The surface this antibody Fv covers is largely helical, with leucines and aromatic rings set among lysines, arginines and asparagines. It belongs to a Spo0E like sporulation regulatory protein from Eubacteriales. Every structure and binding effect described here is computed rather than measured.

Target sequence: MINISLTFDEEMKLYTLIKIELRHCIKEKRSYEKKLKKNEISEEWIKSTEHVMRYLDENIKAYKAIYNKLNKK

Starting Fv: VH: QVQLVQSGAEVKKPGSSVKVSCKASGGTFDDGNLHWVRQAPGQGLEWMGGIILLTLDPDYNQRFKGRVTITADESTSTAYMELSSLRSEDTAVYYCARTNGGFRYKSPLVYWGQGTLVTVSS VL: DIVMTQTPLSLSVTPGQPASISCRSSQSLVDSNGNTYLHWYLQKPGQSPQLLIYFASNRQSGVPDRFSGSGSGTDFTLKISRVEAEDVGVYYCMQTLYTPPTFGQGTKLEIK

Folding the sequences together gives this model.
Amino acid sequence: MINISLTFDEEMKLYTLIKIELRHCIKEKRSYEKKLKKNEISEEWIKSTEHVMRYLDENIKAYKAIYNKLNKK
Amino acid sequence: QVQLVQSGAEVKKPGSSVKVSCKASGGTFDDGNLHWVRQAPGQGLEWMGGIILLTLDPDYNQRFKGRVTITADESTSTAYMELSSLRSEDTAVYYCARTNGGFRYKSPLVYWGQGTLVTVSS
Amino acid sequence: DIVMTQTPLSLSVTPGQPASISCRSSQSLVDSNGNTYLHWYLQKPGQSPQLLIYFASNRQSGVPDRFSGSGSGTDFTLKISRVEAEDVGVYYCMQTLYTPPTFGQGTKLEIK
């Protein structure tokens, strides 16, 4: 566990950056999910797409945790 | 700018459940928080819970824990509150309300729905 | 839970006269940055609550300037400099610093 002290302005900037990145990751994952469901991704790219989606899942989980902490603080 | 329109009044029997909807228009749906506040007849206001719209992370008043479920659906711009195991003391007007779209921790509730009367009687 | 105590619970006012409503919290509503998490709402007969004052003293857009909020820490006041007929309803204070957010019990304002 790492503890750091942030000024109010630093907290607000971090909150904004996390919000933007989280929204982007969610949007990107939804796009891939739609394409897979509609079979719009060629067979040769399915495995790499699924790998990217797992990576997005990991990032979304981490960013959600940070965003929720900052929002509720 | 943001408008919240709730589903119509309901009459329920004790032990059943009710699900109230809150449809948002204007603004960006996933910005800020959406909350549920109820008001029993002739009584004051009571916060039930809320949801962070971007993450769909709910938070509940412990007085209702286990009975309240708050969800949202971005594709329809609609939030929901479901209250189970209804009792006569759950007779109330249920409001949804939203914070401003701007960034503010623990912001005031700016936009309010019209309210949904839920009557619980045997 | 943070208890919010309003006084008086009922207020009867002659039009044009001032009104004052007090709200006391069981704990300070000021955070480490100096922000005060106390808000005032008016619920007119048959309507949803509407925001009047936020963060103790800031007037919401569209709210007449005869409404003002003041106070800090645990003691807060909503003042109406000249009551009008449209001001009737129930006034609530609300704290949002601690979970769960809590409301005062309400102050009913009537025209005498």

Antibody residues are marked HC (heavy chain) or LC (light chain) and numbered sequentially along each chain; unmarked residues are the target's. Each mutant is compared with the parent sequence, the best design so far.

Problem: What does HC L54K do in CDR-H2?

Solution: The mutant is predicted to bind worse. The leucine rests against L22, R23 and Y67, while the lysine mutant cannot be placed reliably. A positive charge probably suits neither the hydrophobic patch nor nearby R23.

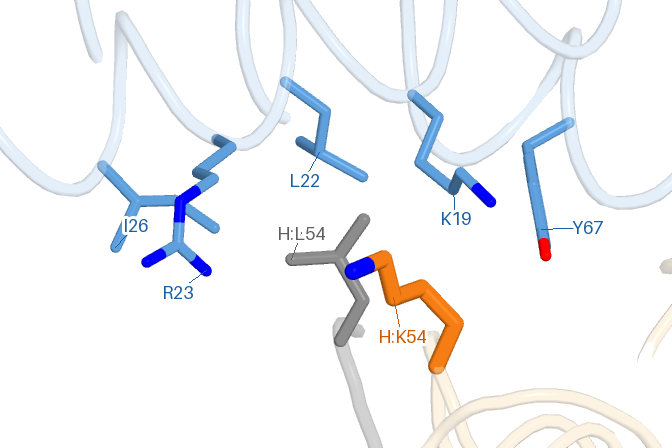
HC L54K, with the old side chain gray, the new one orange, and target residues including L22, R23 and Y67 blue. Here and below, any dashes link polar atoms that lie close in one sampled model; the description keeps to bonds found in a majority of the models.

Problem: How does HC T55D fare next door?

Solution: The modelled interface deteriorates. Threonine fits against K64, Y67 and N68 and hydrogen-bonds to N68. Aspartate yields no dependable structure, but partly burying a carboxylate may be costly.

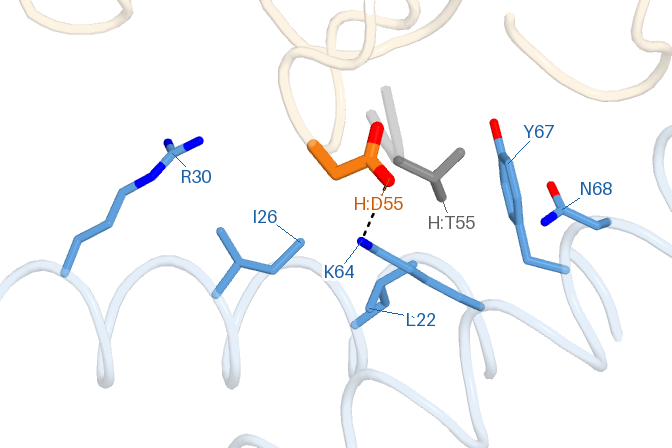
HC T55D beside K64, Y67 and N68.

Problem: What about HC D30S + HC D31P + HC T55D?

Solution: Predicted binding is worse, and the pose is uncertain. The CDR-H1 substitutions remove the acids that pair with R23 and K19, respectively. Since HC T55D is unfavorable alone, their own cost is unknown.

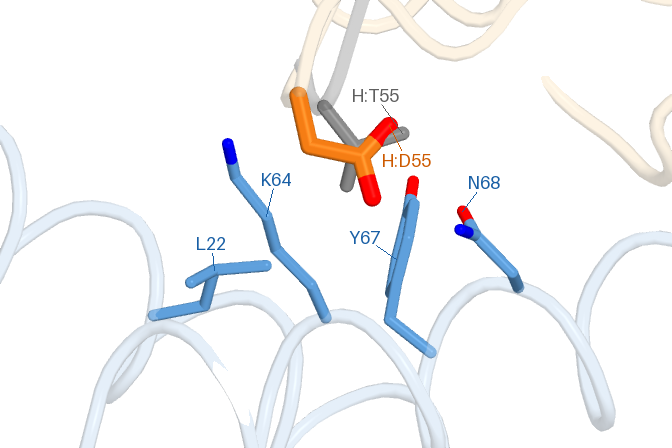
HC T55D, overlaid on the parent's pose, near K64, Y67 and N68.

Problem: What follows from HC Y105F in CDR-H3?

Solution: The modelled interface improves greatly, and this mutant becomes the parent sequence. Tyrosine contacts Y15, L70 and N71 and hydrogen-bonds to the L70 backbone. Phenylalanine lies against N71 and bonds to it through the antibody backbone. HC R104 now bonds to the L70 backbone, and the HC F103 backbone to Y15. Removing the hydroxyl seems to let the loop settle differently.

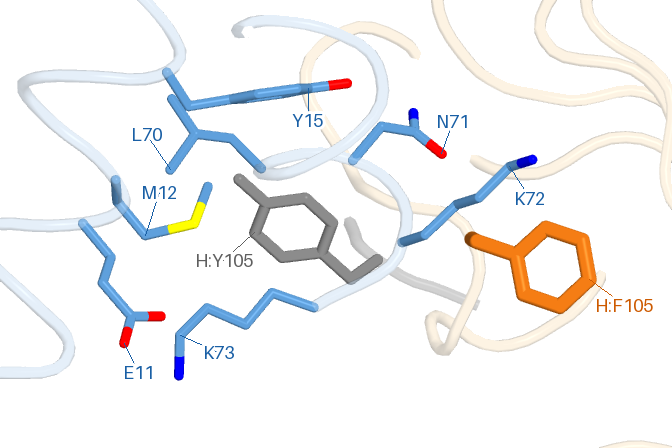
HC Y105F among Y15, L70 and N71.

Problem: How does the same loop respond to HC F103E?

Solution: This mutant is predicted to bind better and is carried forward. The backbone hydrogen bond to Y15 persists, and HC F105 gains contact with K72. Glutamate forms no salt bridge, though its charge may complement this basic surface from a distance.

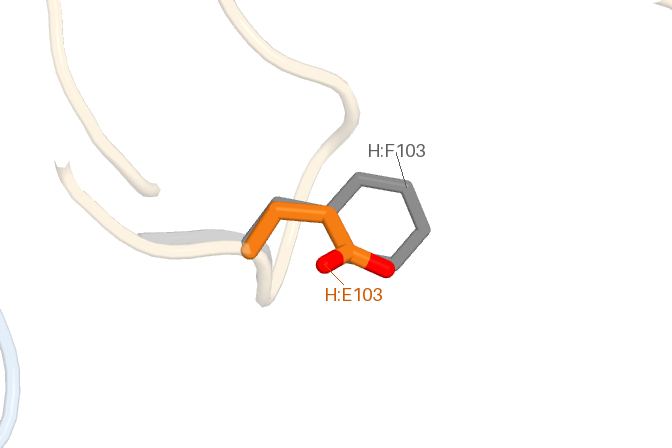
HC F103E, with no target residue near enough to draw.

Problem: What happens with HC F105H?

Solution: The modelled interface deteriorates sharply. Phenylalanine leans on N71 and K72 while its backbone bonds to N71; histidine gives no trustworthy pose. Together with the tyrosine result, this suggests a preference for a nonpolar ring.

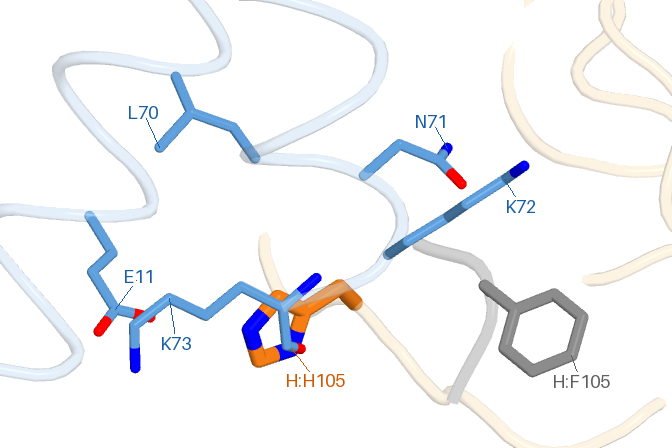
HC F105H, overlaid on the parent's pose, near N71 and K72.

Problem: What is the effect of HC G102K?

Solution: It is predicted to bind far worse. Glycine grazes M12, Y15 and K19, and lysine only brushes M12 and K19. New contacts, HC L54 with I26 and the HC G101 backbone with K19, do not compensate. Loop strain or repulsion from K19 may be responsible.

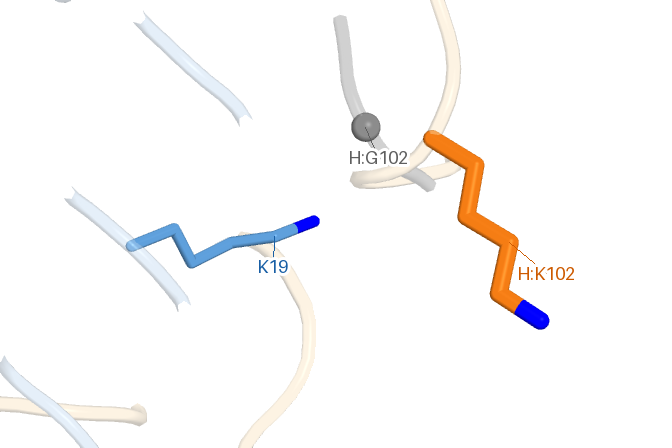
HC G102K beside K19.

Problem: How does HC L56E + HC G101P + LC N33Y compare?

Solution: The modelled interface improves, and all three enter the parent sequence. In CDR-L1, asparagine touches only F8, whereas tyrosine spans T7, F8 and E11 and hydrogen-bonds to E11 and the L6 backbone. Neither HC position holds a lasting contact before or after, though HC D30 adds a backbone bond to R23 and HC D31 settles against K19. This mutant cannot tell us which substitution matters.

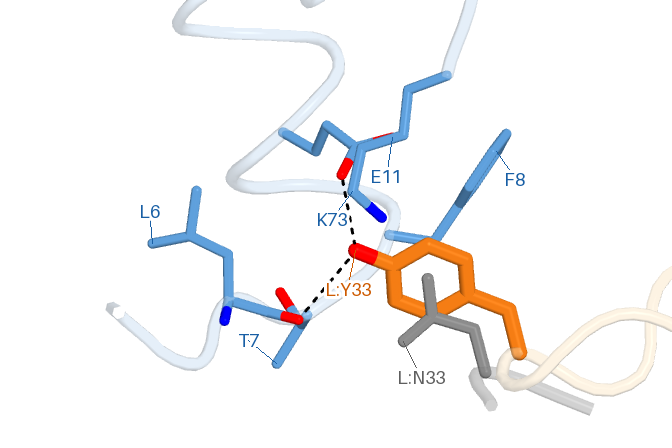
LC N33Y with L6, T7, F8 and E11.

Problem: What comes of HC D57N + LC Y33H + LC N35F?

Solution: Predicted binding is about the same, so the parent sequence stays. HC N57 still touches N68 but lacks the salt bridge to K72. LC H33 keeps the tyrosine's contacts except the L6 bond, and LC F35 turns a glancing contact with F8 into packing. Gains and losses may cancel.

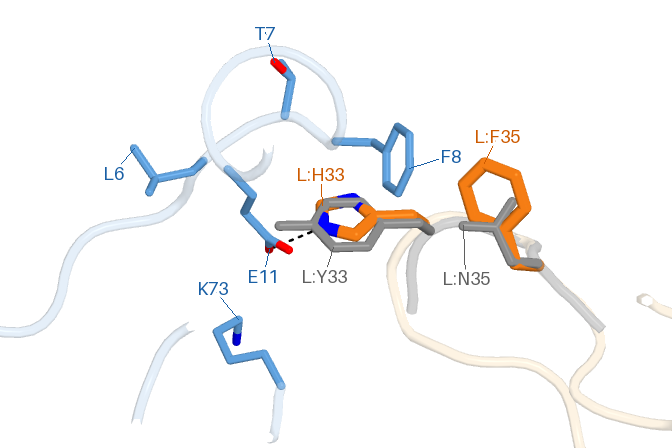
LC Y33H + LC N35F near T7, F8 and E11.

Problem: What does the charge reversal HC E56R do?

Solution: The modelled interface holds level, and glutamate is retained. Neither side chain engages the target steadily, which may explain the tolerance, although HC D30 loses its salt bridge to R23.

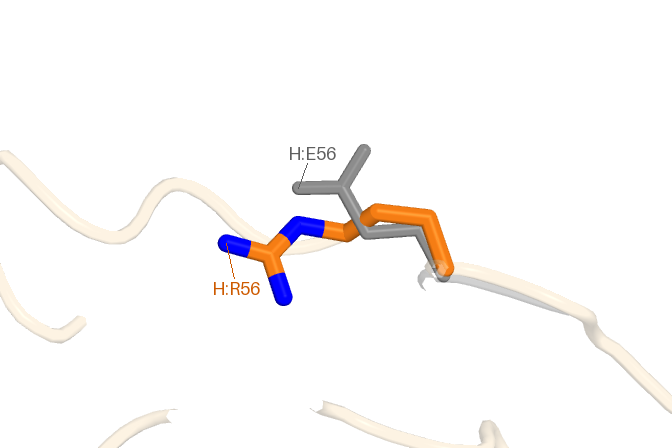
HC E56R, with no target residue near enough to draw.

Problem: And HC D30Q?

Solution: The mutant is predicted to bind worse. Aspartate holds R23 by a salt bridge and a backbone hydrogen bond, while glutamine merely skims R23 and R30. Packing against K19 and the HC E103 bond to Y15 also disappear, so the cost may reach beyond one charge pair.

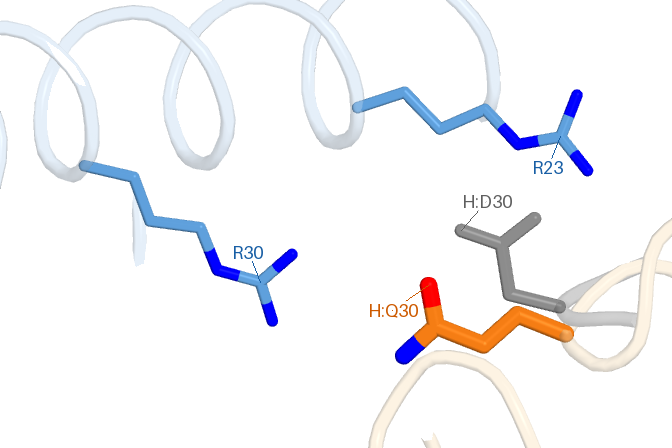
HC D30Q beside R23 and R30.

Problem: How does CDR-H2 take HC I52M + HC T55Q + HC P58Y?

Solution: The modelled interface deteriorates severely, leaving no reliable pose. In the parent sequence, isoleucine nestles against Y67, N68, N71 and K72, threonine bonds to N68, and proline hardly reaches K72. Larger side chains may disrupt this fit, but none can be blamed individually.

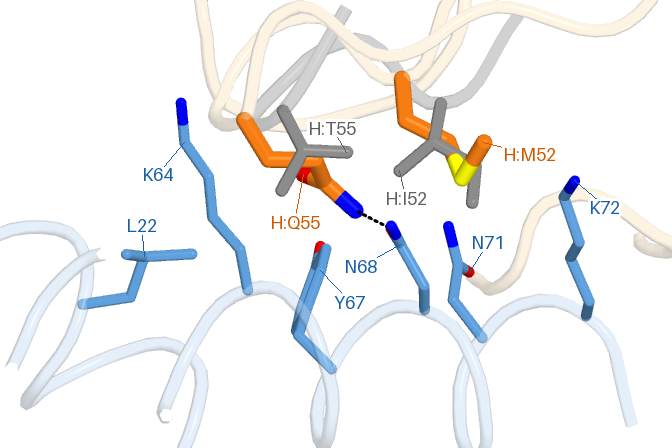
HC I52M + HC T55Q with K64, Y67, N68, N71 and K72.

Problem: What results from HC T55N + HC K106R + LC Y33W?

Solution: Binding is predicted to worsen. HC N55 leaves N68 and bonds to the K64 backbone, HC R106 preserves lysine's contacts with K73, and LC W33 reaches K73 but loses the E11 hydrogen bond. HC D57 also gives up its K72 salt bridge while gaining a bond to N68. The rearranged polar contacts may be the cause.

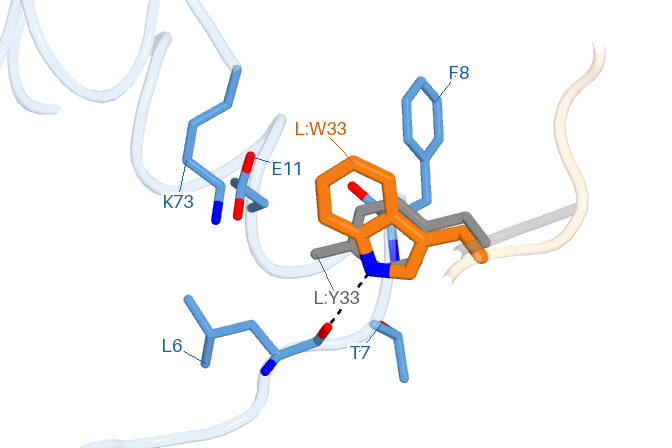
LC Y33W near T7, F8, E11 and K73.

Problem: How does HC G102M fare?

Solution: The modelled interface deteriorates. Methionine adds T16 to glycine's faint contacts without packing firmly, and HC D30 loses its backbone bond to R23. Since an uncharged side chain also costs something, the loop may need glycine's small size or flexibility.

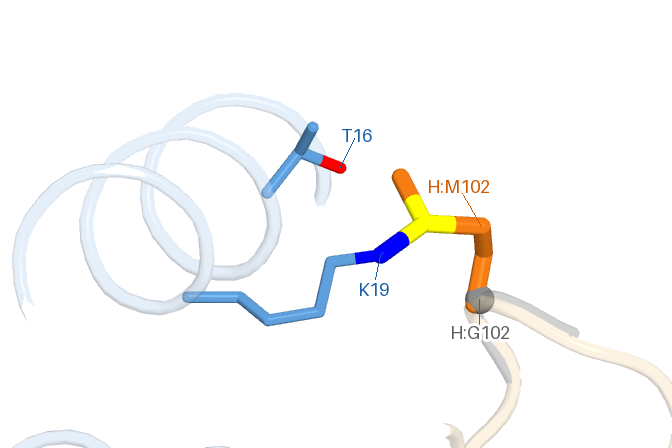
HC G102M beside T16 and K19.

Problem: What does LC Y33N do?

Solution: Predicted binding hardly changes, and tyrosine stays. Asparagine keeps only the F8 contact, dropping the bonds to L6 and E11. The tyrosine's extra contacts therefore seem to add little, and the earlier gain may owe more to HC L56E or HC G101P.

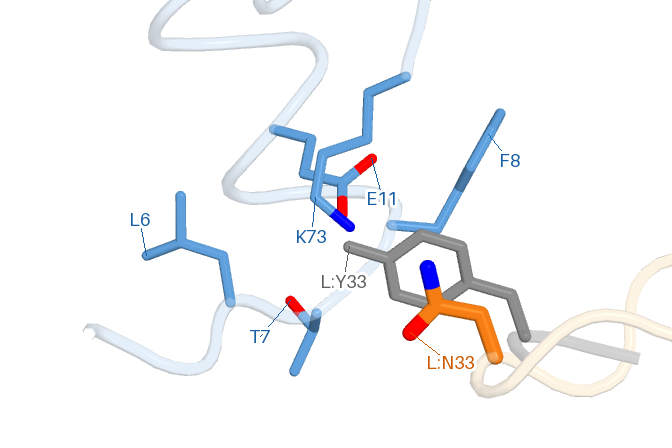
LC Y33N with L6, T7, F8 and E11.

The best design overall carries HC L56E + HC G101P + HC F103E + HC Y105F + LC N33Y and is predicted to bind far better than the start.

Final Fv: VH: QVQLVQSGAEVKKPGSSVKVSCKASGGTFDDGNLHWVRQAPGQGLEWMGGIILLTEDPDYNQRFKGRVTITADESTSTAYMELSSLRSEDTAVYYCARTNPGERFKSPLVYWGQGTLVTVSS VL: DIVMTQTPLSLSVTPGQPASISCRSSQSLVDSYGNTYLHWYLQKPGQSPQLLIYFASNRQSGVPDRFSGSGSGTDFTLKISRVEAEDVGVYYCMQTLYTPPTFGQGTKLEIK

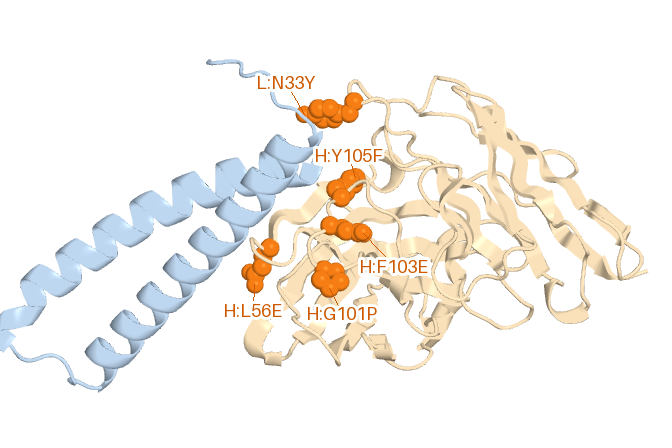
The final complex, with the target pale blue, the binder pale orange, and side chains that differ from the start as orange spheres.

What, then, does this target want? The predictions favor a nonpolar ring at HC 105 against N71 and K72, glycine at HC 102, and glutamate over phenylalanine at HC 103. Alongside them, HC R104 pairs with E11 and HC K106 holds K73. Around Y67 and N68, the favored design keeps hydrophobic HC I52 and HC L54 and the small hydrogen-bonding HC T55. Acids meet the basic residues: HC D30 with R23, HC D31 with K19, HC E74 with R30, and HC D57 and HC D59 with K72, though only HC D30 is tested alone.

HC 56 and LC 33 appear tolerant. The predictions argue against lysine at HC 54, aspartate at HC 55, glutamine at HC 30, long side chains at HC 102 and polar rings at HC 105.